Client: A tyrosine on a loop of my target, a bacterial DUF296 domain-containing protein, is modelled among residues from both chains of my antibody Fv.

The target is: MKYELTSMEKNIIICRLDKEDEIISSLKEIVKKQSIYGGFFYGIGAVKDIVLSYYDLNSKQYIDKEFNGEYEIVSLLGNISYVYASDEVIIHAHMAISDSNCVVYGGHLKKAVVSVTCELAIITVNDKLERVFNQDIGLYLLKP

The starting Fv is: VH: DVQLQESGPSLVKPSQTLSLTCSVTGDIFRFGYWSWIRKFPGNRLEYMGFVNYKEEISYNPSLKSRISITRDTSKNQYYLDLNSVTTEDTATYYCANDGLKYWGQGTLVTVSA VL: DIVLTQSPATLSVTPGNSVSLSCRASQSVLYRLHWYQQKSHESPRLLIKYATESISGIPSRFSGSGSGTDFTLSINSVETEDFGMYFCQQGLLLPFTFGGGTKLEIK

Consultant: That is target Tyr84. Antibody residues carry HC or LC, for heavy or light chain, and are numbered sequentially along each chain; all others are the target's. Every structure and binding effect here is computed, not measured. The parent means the best design so far.

Client: What happens to binding with HC Phe31→His and LC Gln27→Ser?

Consultant: It likely goes down. HC Phe31 lies against Tyr37, Asp127 and Lys128, while LC Gln27 only grazes Gln135. Histidine offers less hydrophobic surface, which may matter, but the mutant has no reliable pose to show it.

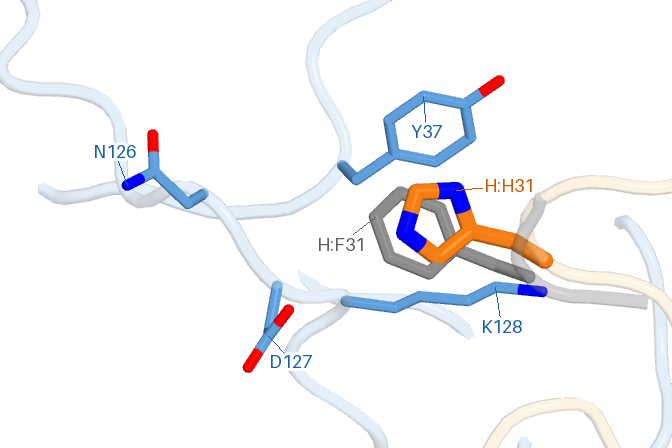
HC Phe31→His near target Tyr37, Asp127 and Lys128, with the old side chain gray, the new one orange and target residues blue. These views use one predicted model apiece and draw its polar contacts as dashes; the description keeps to bonds found in a majority of the models.

Client: Is the mutant with HC Tyr33→His and LC Lys49→Tyr a stronger binder?

Consultant: No, it is predicted to be far weaker. HC Tyr33 covers Tyr84 and Ala85 and hydrogen-bonds to Glu130; framework LC Lys49 forms a salt bridge with Asp87. The new pose is uncertain, but histidine has less reach and tyrosine lacks the positive charge.

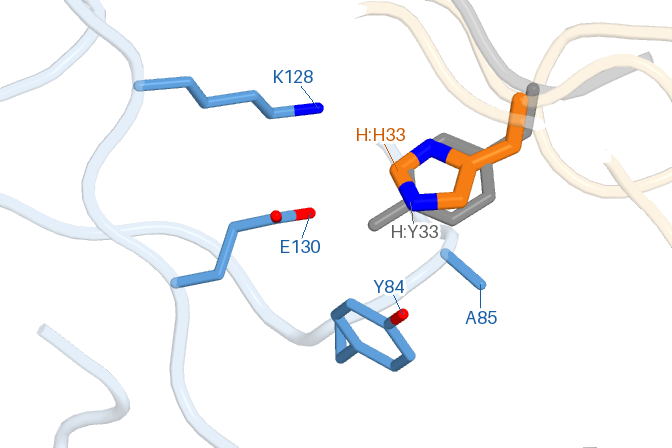
HC Tyr33→His near target Tyr84, Ala85 and Glu130.

Client: Do HC Phe31→Trp and LC Tyr31→Leu compromise binding?

Consultant: Yes, severely, in the prediction. Leucine cannot make the hydrogen bond from LC Tyr31 to Glu88, and tryptophan may crowd the space beside Tyr37. Without a dependable pose, both remain guesses.

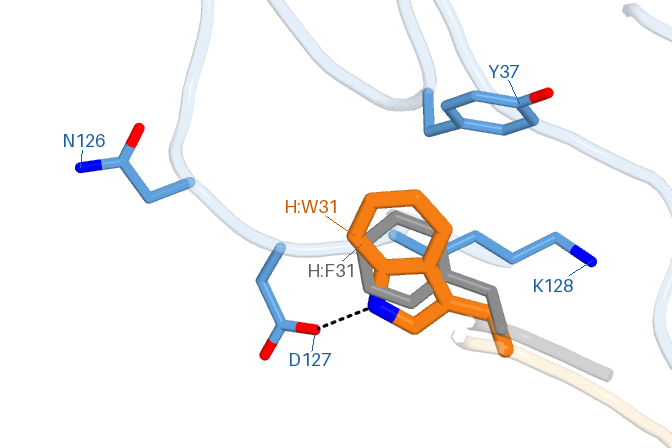
HC Phe31→Trp near target Tyr37, Asp127 and Lys128.

Client: Could HC Tyr33→Ile with LC Leu30→Tyr give a tighter hold?

Consultant: No, a looser hold is expected, and the pose is unsettled. Isoleucine has no hydroxyl for Glu130, and tyrosine adds bulk where LC Leu30 meets Phe133. Either could be responsible.

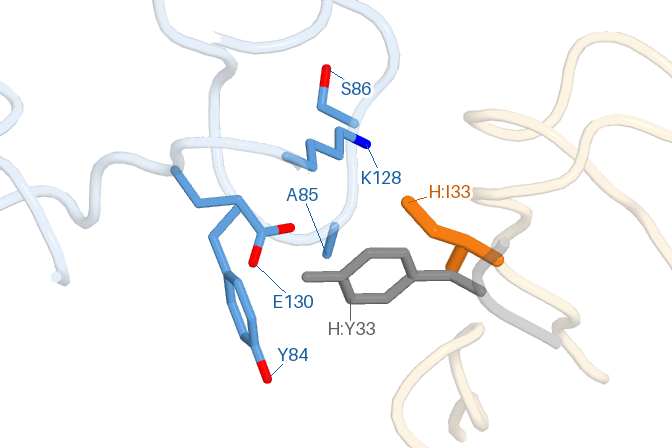
HC Tyr33→Ile near target Tyr84, Ala85 and Glu130.

Client: What happens with HC Asn52→Val and LC Arg32→Tyr?

Consultant: Binding likely drops sharply. HC Asn52 just brushes Tyr84, whereas LC Arg32 forms a salt bridge with Glu88 and a hydrogen bond with Tyr140. Exchanging that flexible, charged chain for a rigid ring could disturb the fit, though no trustworthy pose emerges.

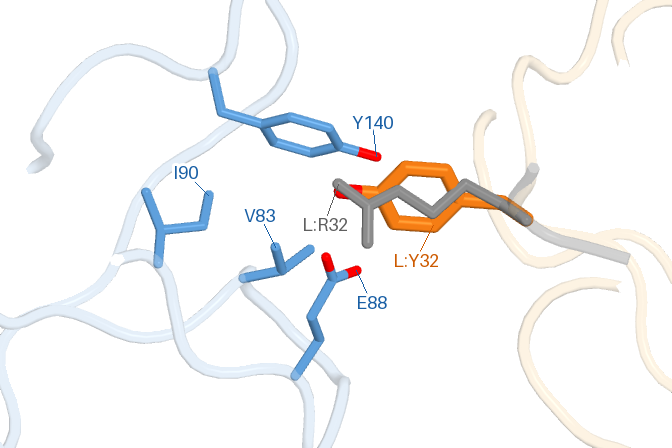
LC Arg32→Tyr, laid onto the parent's pose, near target Val83, Glu88 and Tyr140.

Client: Is HC Glu56→Val alone a stronger binder?

Consultant: No, weaker by prediction. This glutamate hydrogen-bonds to Tyr84 and pairs with Lys143, and valine can do neither. The mutant's pose is unclear, but those bonds seem to outweigh any repulsion from nearby Glu130.

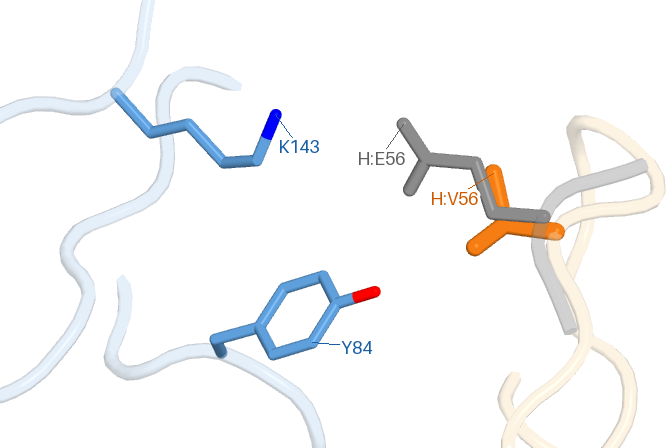
HC Glu56→Val near target Tyr84 and Lys143.

Client: Do HC Phe29→Asp and HC Gly99→Pro compromise binding?

Consultant: No, they are a predicted improvement, and this becomes the parent. HC Asp29 gives up most of the phenylalanine's contact with Tyr37. Proline rests on Ala85 and Ser86, where glycine had no steady contact, and LC Leu93 now meets Gln135. Proline may fill a gap and stiffen its loop, but the edits are not tested separately.

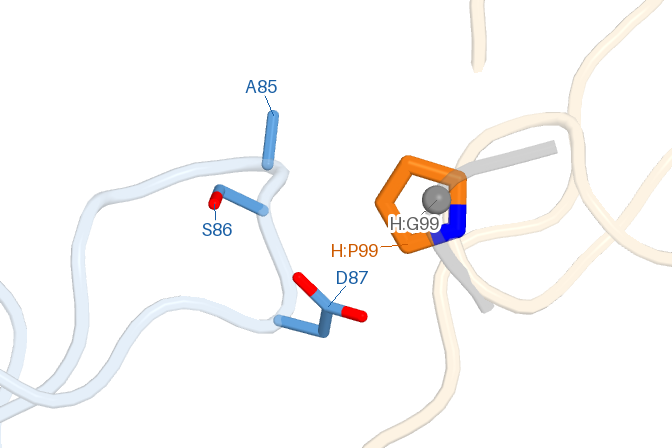
HC Gly99→Pro near target Ala85, Ser86 and Asp87.

Client: Could HC Phe31→Leu with LC Arg32→His tighten the hold?

Consultant: No, the computed hold is much looser, with no convincing pose. Leucine removes the flat ring beside Tyr37, and histidine, shorter and mostly neutral, is unlikely to reproduce arginine's contacts with Glu88 and Tyr140.

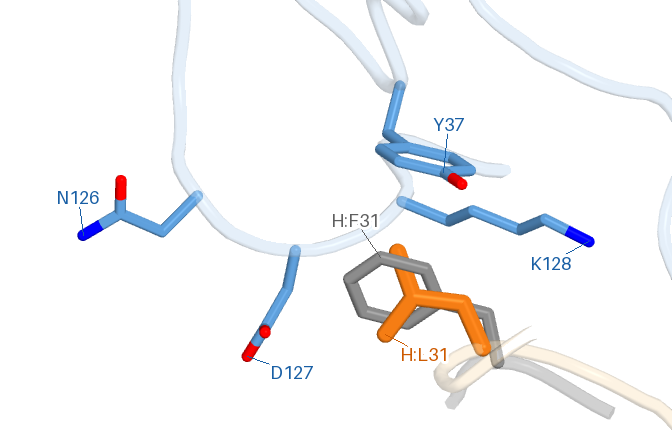
HC Phe31→Leu near target Tyr37, Asp127 and Lys128.

Client: What happens with HC Phe31→Arg and HC Pro99→Ile?

Consultant: Binding likely falls. Arginine keeps the Tyr37 contact, adding a salt bridge to Asp127 and a hydrogen bond to the Asn126 backbone. However, isoleucine leaves Ala85 and Ser86, only skimming Asp87, and HC Tyr53 shifts from Glu130 toward Asp127 and the Lys128 backbone. The new polar bonds apparently fail to repay those losses.

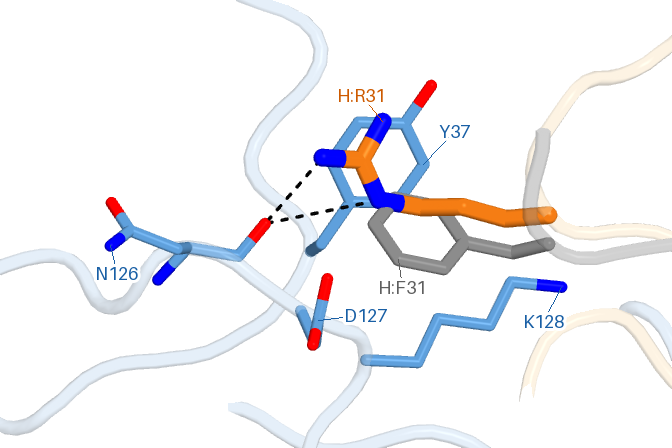
HC Phe31→Arg near target Tyr37, Asn126, Asp127 and Lys128.

Client: Is the mutant with HC Lys54→His and LC Tyr31→Trp stronger?

Consultant: No, it is modelled as much weaker and cannot be placed reliably. In this parent, HC Lys54 only fringes Asp127 and Lys128, and LC Tyr31 has no steady contact, so the contacts do not explain the drop.

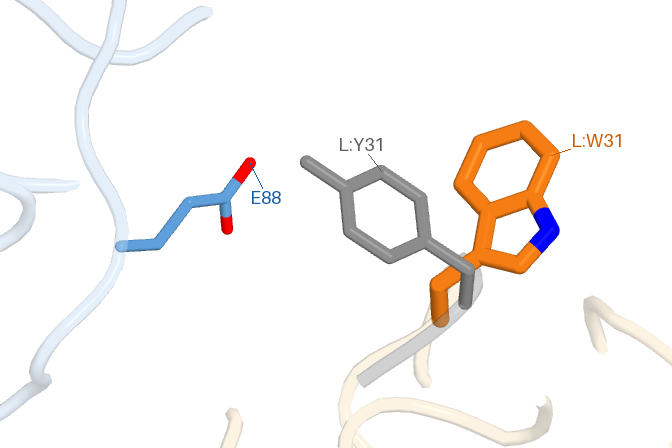
LC Tyr31→Trp, laid onto the parent's pose, near target Glu88.

Client: Does LC Arg32→Met compromise binding?

Consultant: No, predicted binding improves, making this the parent. The salt bridge to Glu88 and hydrogen bond to Tyr140 disappear, but methionine settles against Val83 and Tyr140, and LC Tyr50 gains a hydrogen bond to the Asp87 backbone. So the charge is dispensable. A flexible, nonpolar chain may suit this spot better than the rings tried earlier, although those came with other edits.

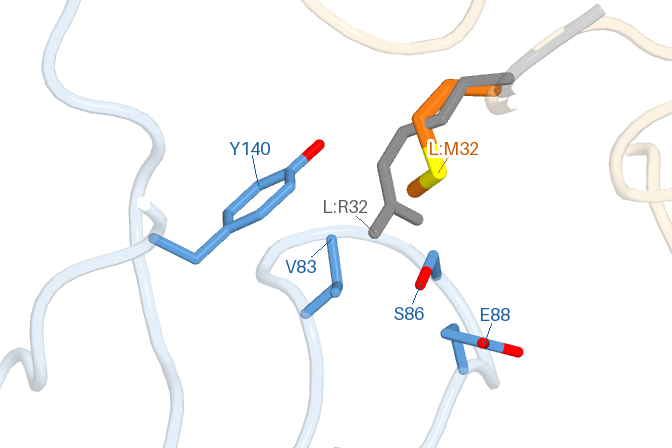
LC Arg32→Met near target Val83, Glu88 and Tyr140.

Client: Could HC Phe50→Leu with HC Ile57→Thr give a tighter hold?

Consultant: Yes, a tighter hold is predicted, and both edits carry forward. Leucine has less contact with Tyr84 and Ala85 than phenylalanine had, and neither residue at HC 57 steadily touches the target. The gains appear elsewhere: HC Asn52 hydrogen-bonds to Tyr84, HC Lys54 pairs with Asp127, and LC Gln27 hydrogen-bonds to Gln135. Perhaps the smaller side chains let the loops resettle.

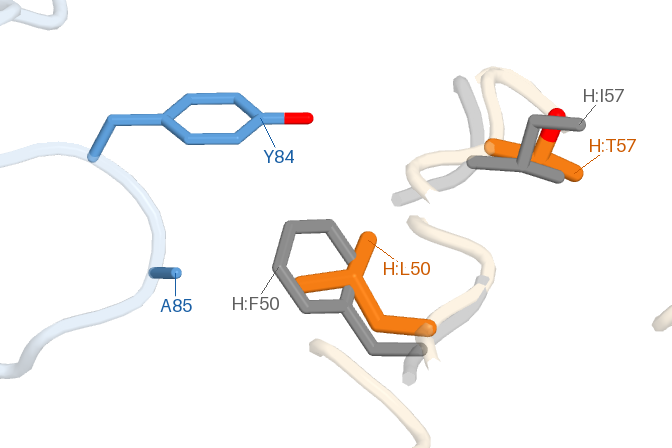
HC Phe50→Leu and HC Ile57→Thr with target Tyr84 and Ala85.

Client: What happens with HC Tyr53→Trp?

Consultant: Binding likely declines. Tryptophan still lies against Lys128 and Glu130, but hydrogen-bonds to Asp127 instead of Glu130. The bonds from HC Asn52 to Tyr84 and LC Tyr50 to Ser86 also vanish, suggesting that tyrosine's size and hydroxyl seat the interface better.

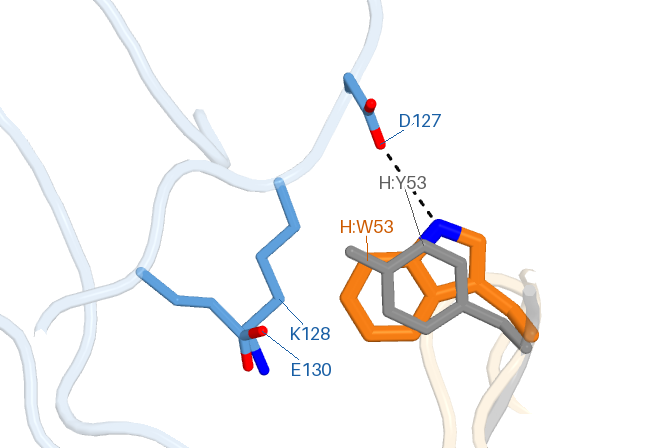
HC Tyr53→Trp near target Asp127, Lys128 and Glu130.

Client: Is the mutant with HC Tyr33→Trp and HC Tyr53→Asn stronger?

Consultant: No, it is expected to be weaker. Tryptophan preserves the contacts with Tyr84, Ala85 and Glu130, but asparagine seems too short to hold Lys128 or Glu130. HC Asn52 also loses its bond to Tyr84, and LC Phe96 leaves Ala85.

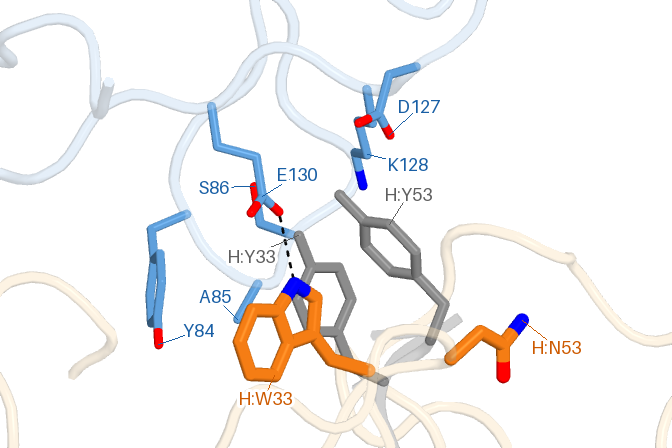
HC Tyr33→Trp and HC Tyr53→Asn near target Tyr84, Ala85, Lys128 and Glu130.

Client: Do HC Leu50→Trp and LC Tyr50→Asp compromise binding?

Consultant: Yes, heavily, by prediction. LC Tyr50 hydrogen-bonds along Ser86, Asp87 and Glu88; aspartate loses that network and puts negative charge near Glu88, probably repelling it. Tryptophan finds no steady contact, and HC Tyr33 and HC Asn52 both lose their hold on Tyr84.

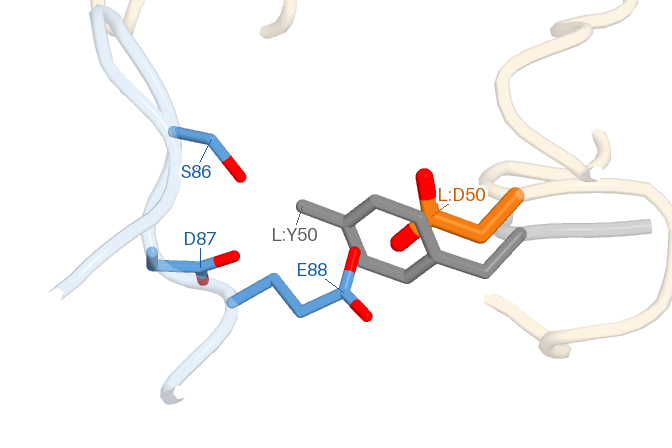
LC Tyr50→Asp near target Ser86, Asp87 and Glu88.

Client: Which design comes out best?

Consultant: The one combining HC Phe29→Asp, HC Phe50→Leu, HC Ile57→Thr, HC Gly99→Pro and LC Arg32→Met. It is predicted to bind far better than the start, with moderate confidence in its interface.

Its sequence is: VH: DVQLQESGPSLVKPSQTLSLTCSVTGDIDRFGYWSWIRKFPGNRLEYMGLVNYKEETSYNPSLKSRISITRDTSKNQYYLDLNSVTTEDTATYYCANDPLKYWGQGTLVTVSA VL: DIVLTQSPATLSVTPGNSVSLSCRASQSVLYMLHWYQQKSHESPRLLIKYATESISGIPSRFSGSGSGTDFTLSINSVETEDFGMYFCQQGLLLPFTFGGGTKLEIK

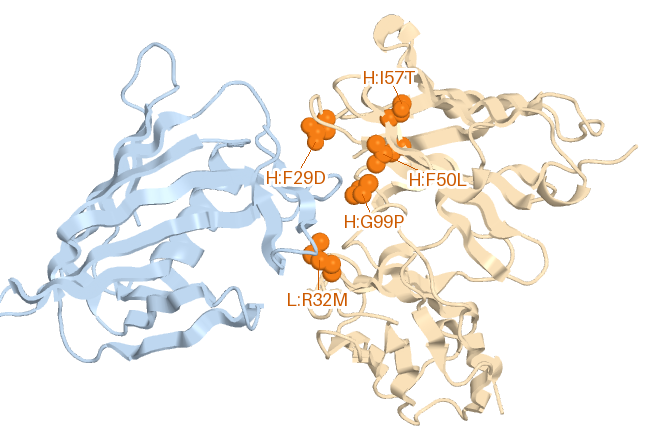
The final complex, with the target pale blue, the binder pale orange and side chains that differ from the start as orange spheres.

Client: What does this target want from a binder?

Consultant: The predictions favor surrounding the loop from Tyr84 to Glu88. That means tyrosine at HC 33, a hydrogen-bonding asparagine at HC 52, and compact proline at HC 99 against Ala85. The loop's acidic end suits LC Tyr31, LC Tyr50 and positive LC Lys49.

Beside the loop, they favor HC Phe31 on Tyr37, HC Tyr53 bonded to Glu130, and complementary charges: HC Lys54 for Asp127 and HC Glu56 for Lys143. LC leucines 30, 92 and 93 cover the patch around Phe133. Methionine is preferred at LC 32, though its contacts are not prominent in the final model.

Single edits argue against tryptophan at HC 53 and valine at HC 56. Paired edits, which are less conclusive, warn against rings at LC 32, replacing HC Phe31 or HC Tyr33, and aspartate at LC 50 facing the acidic loop.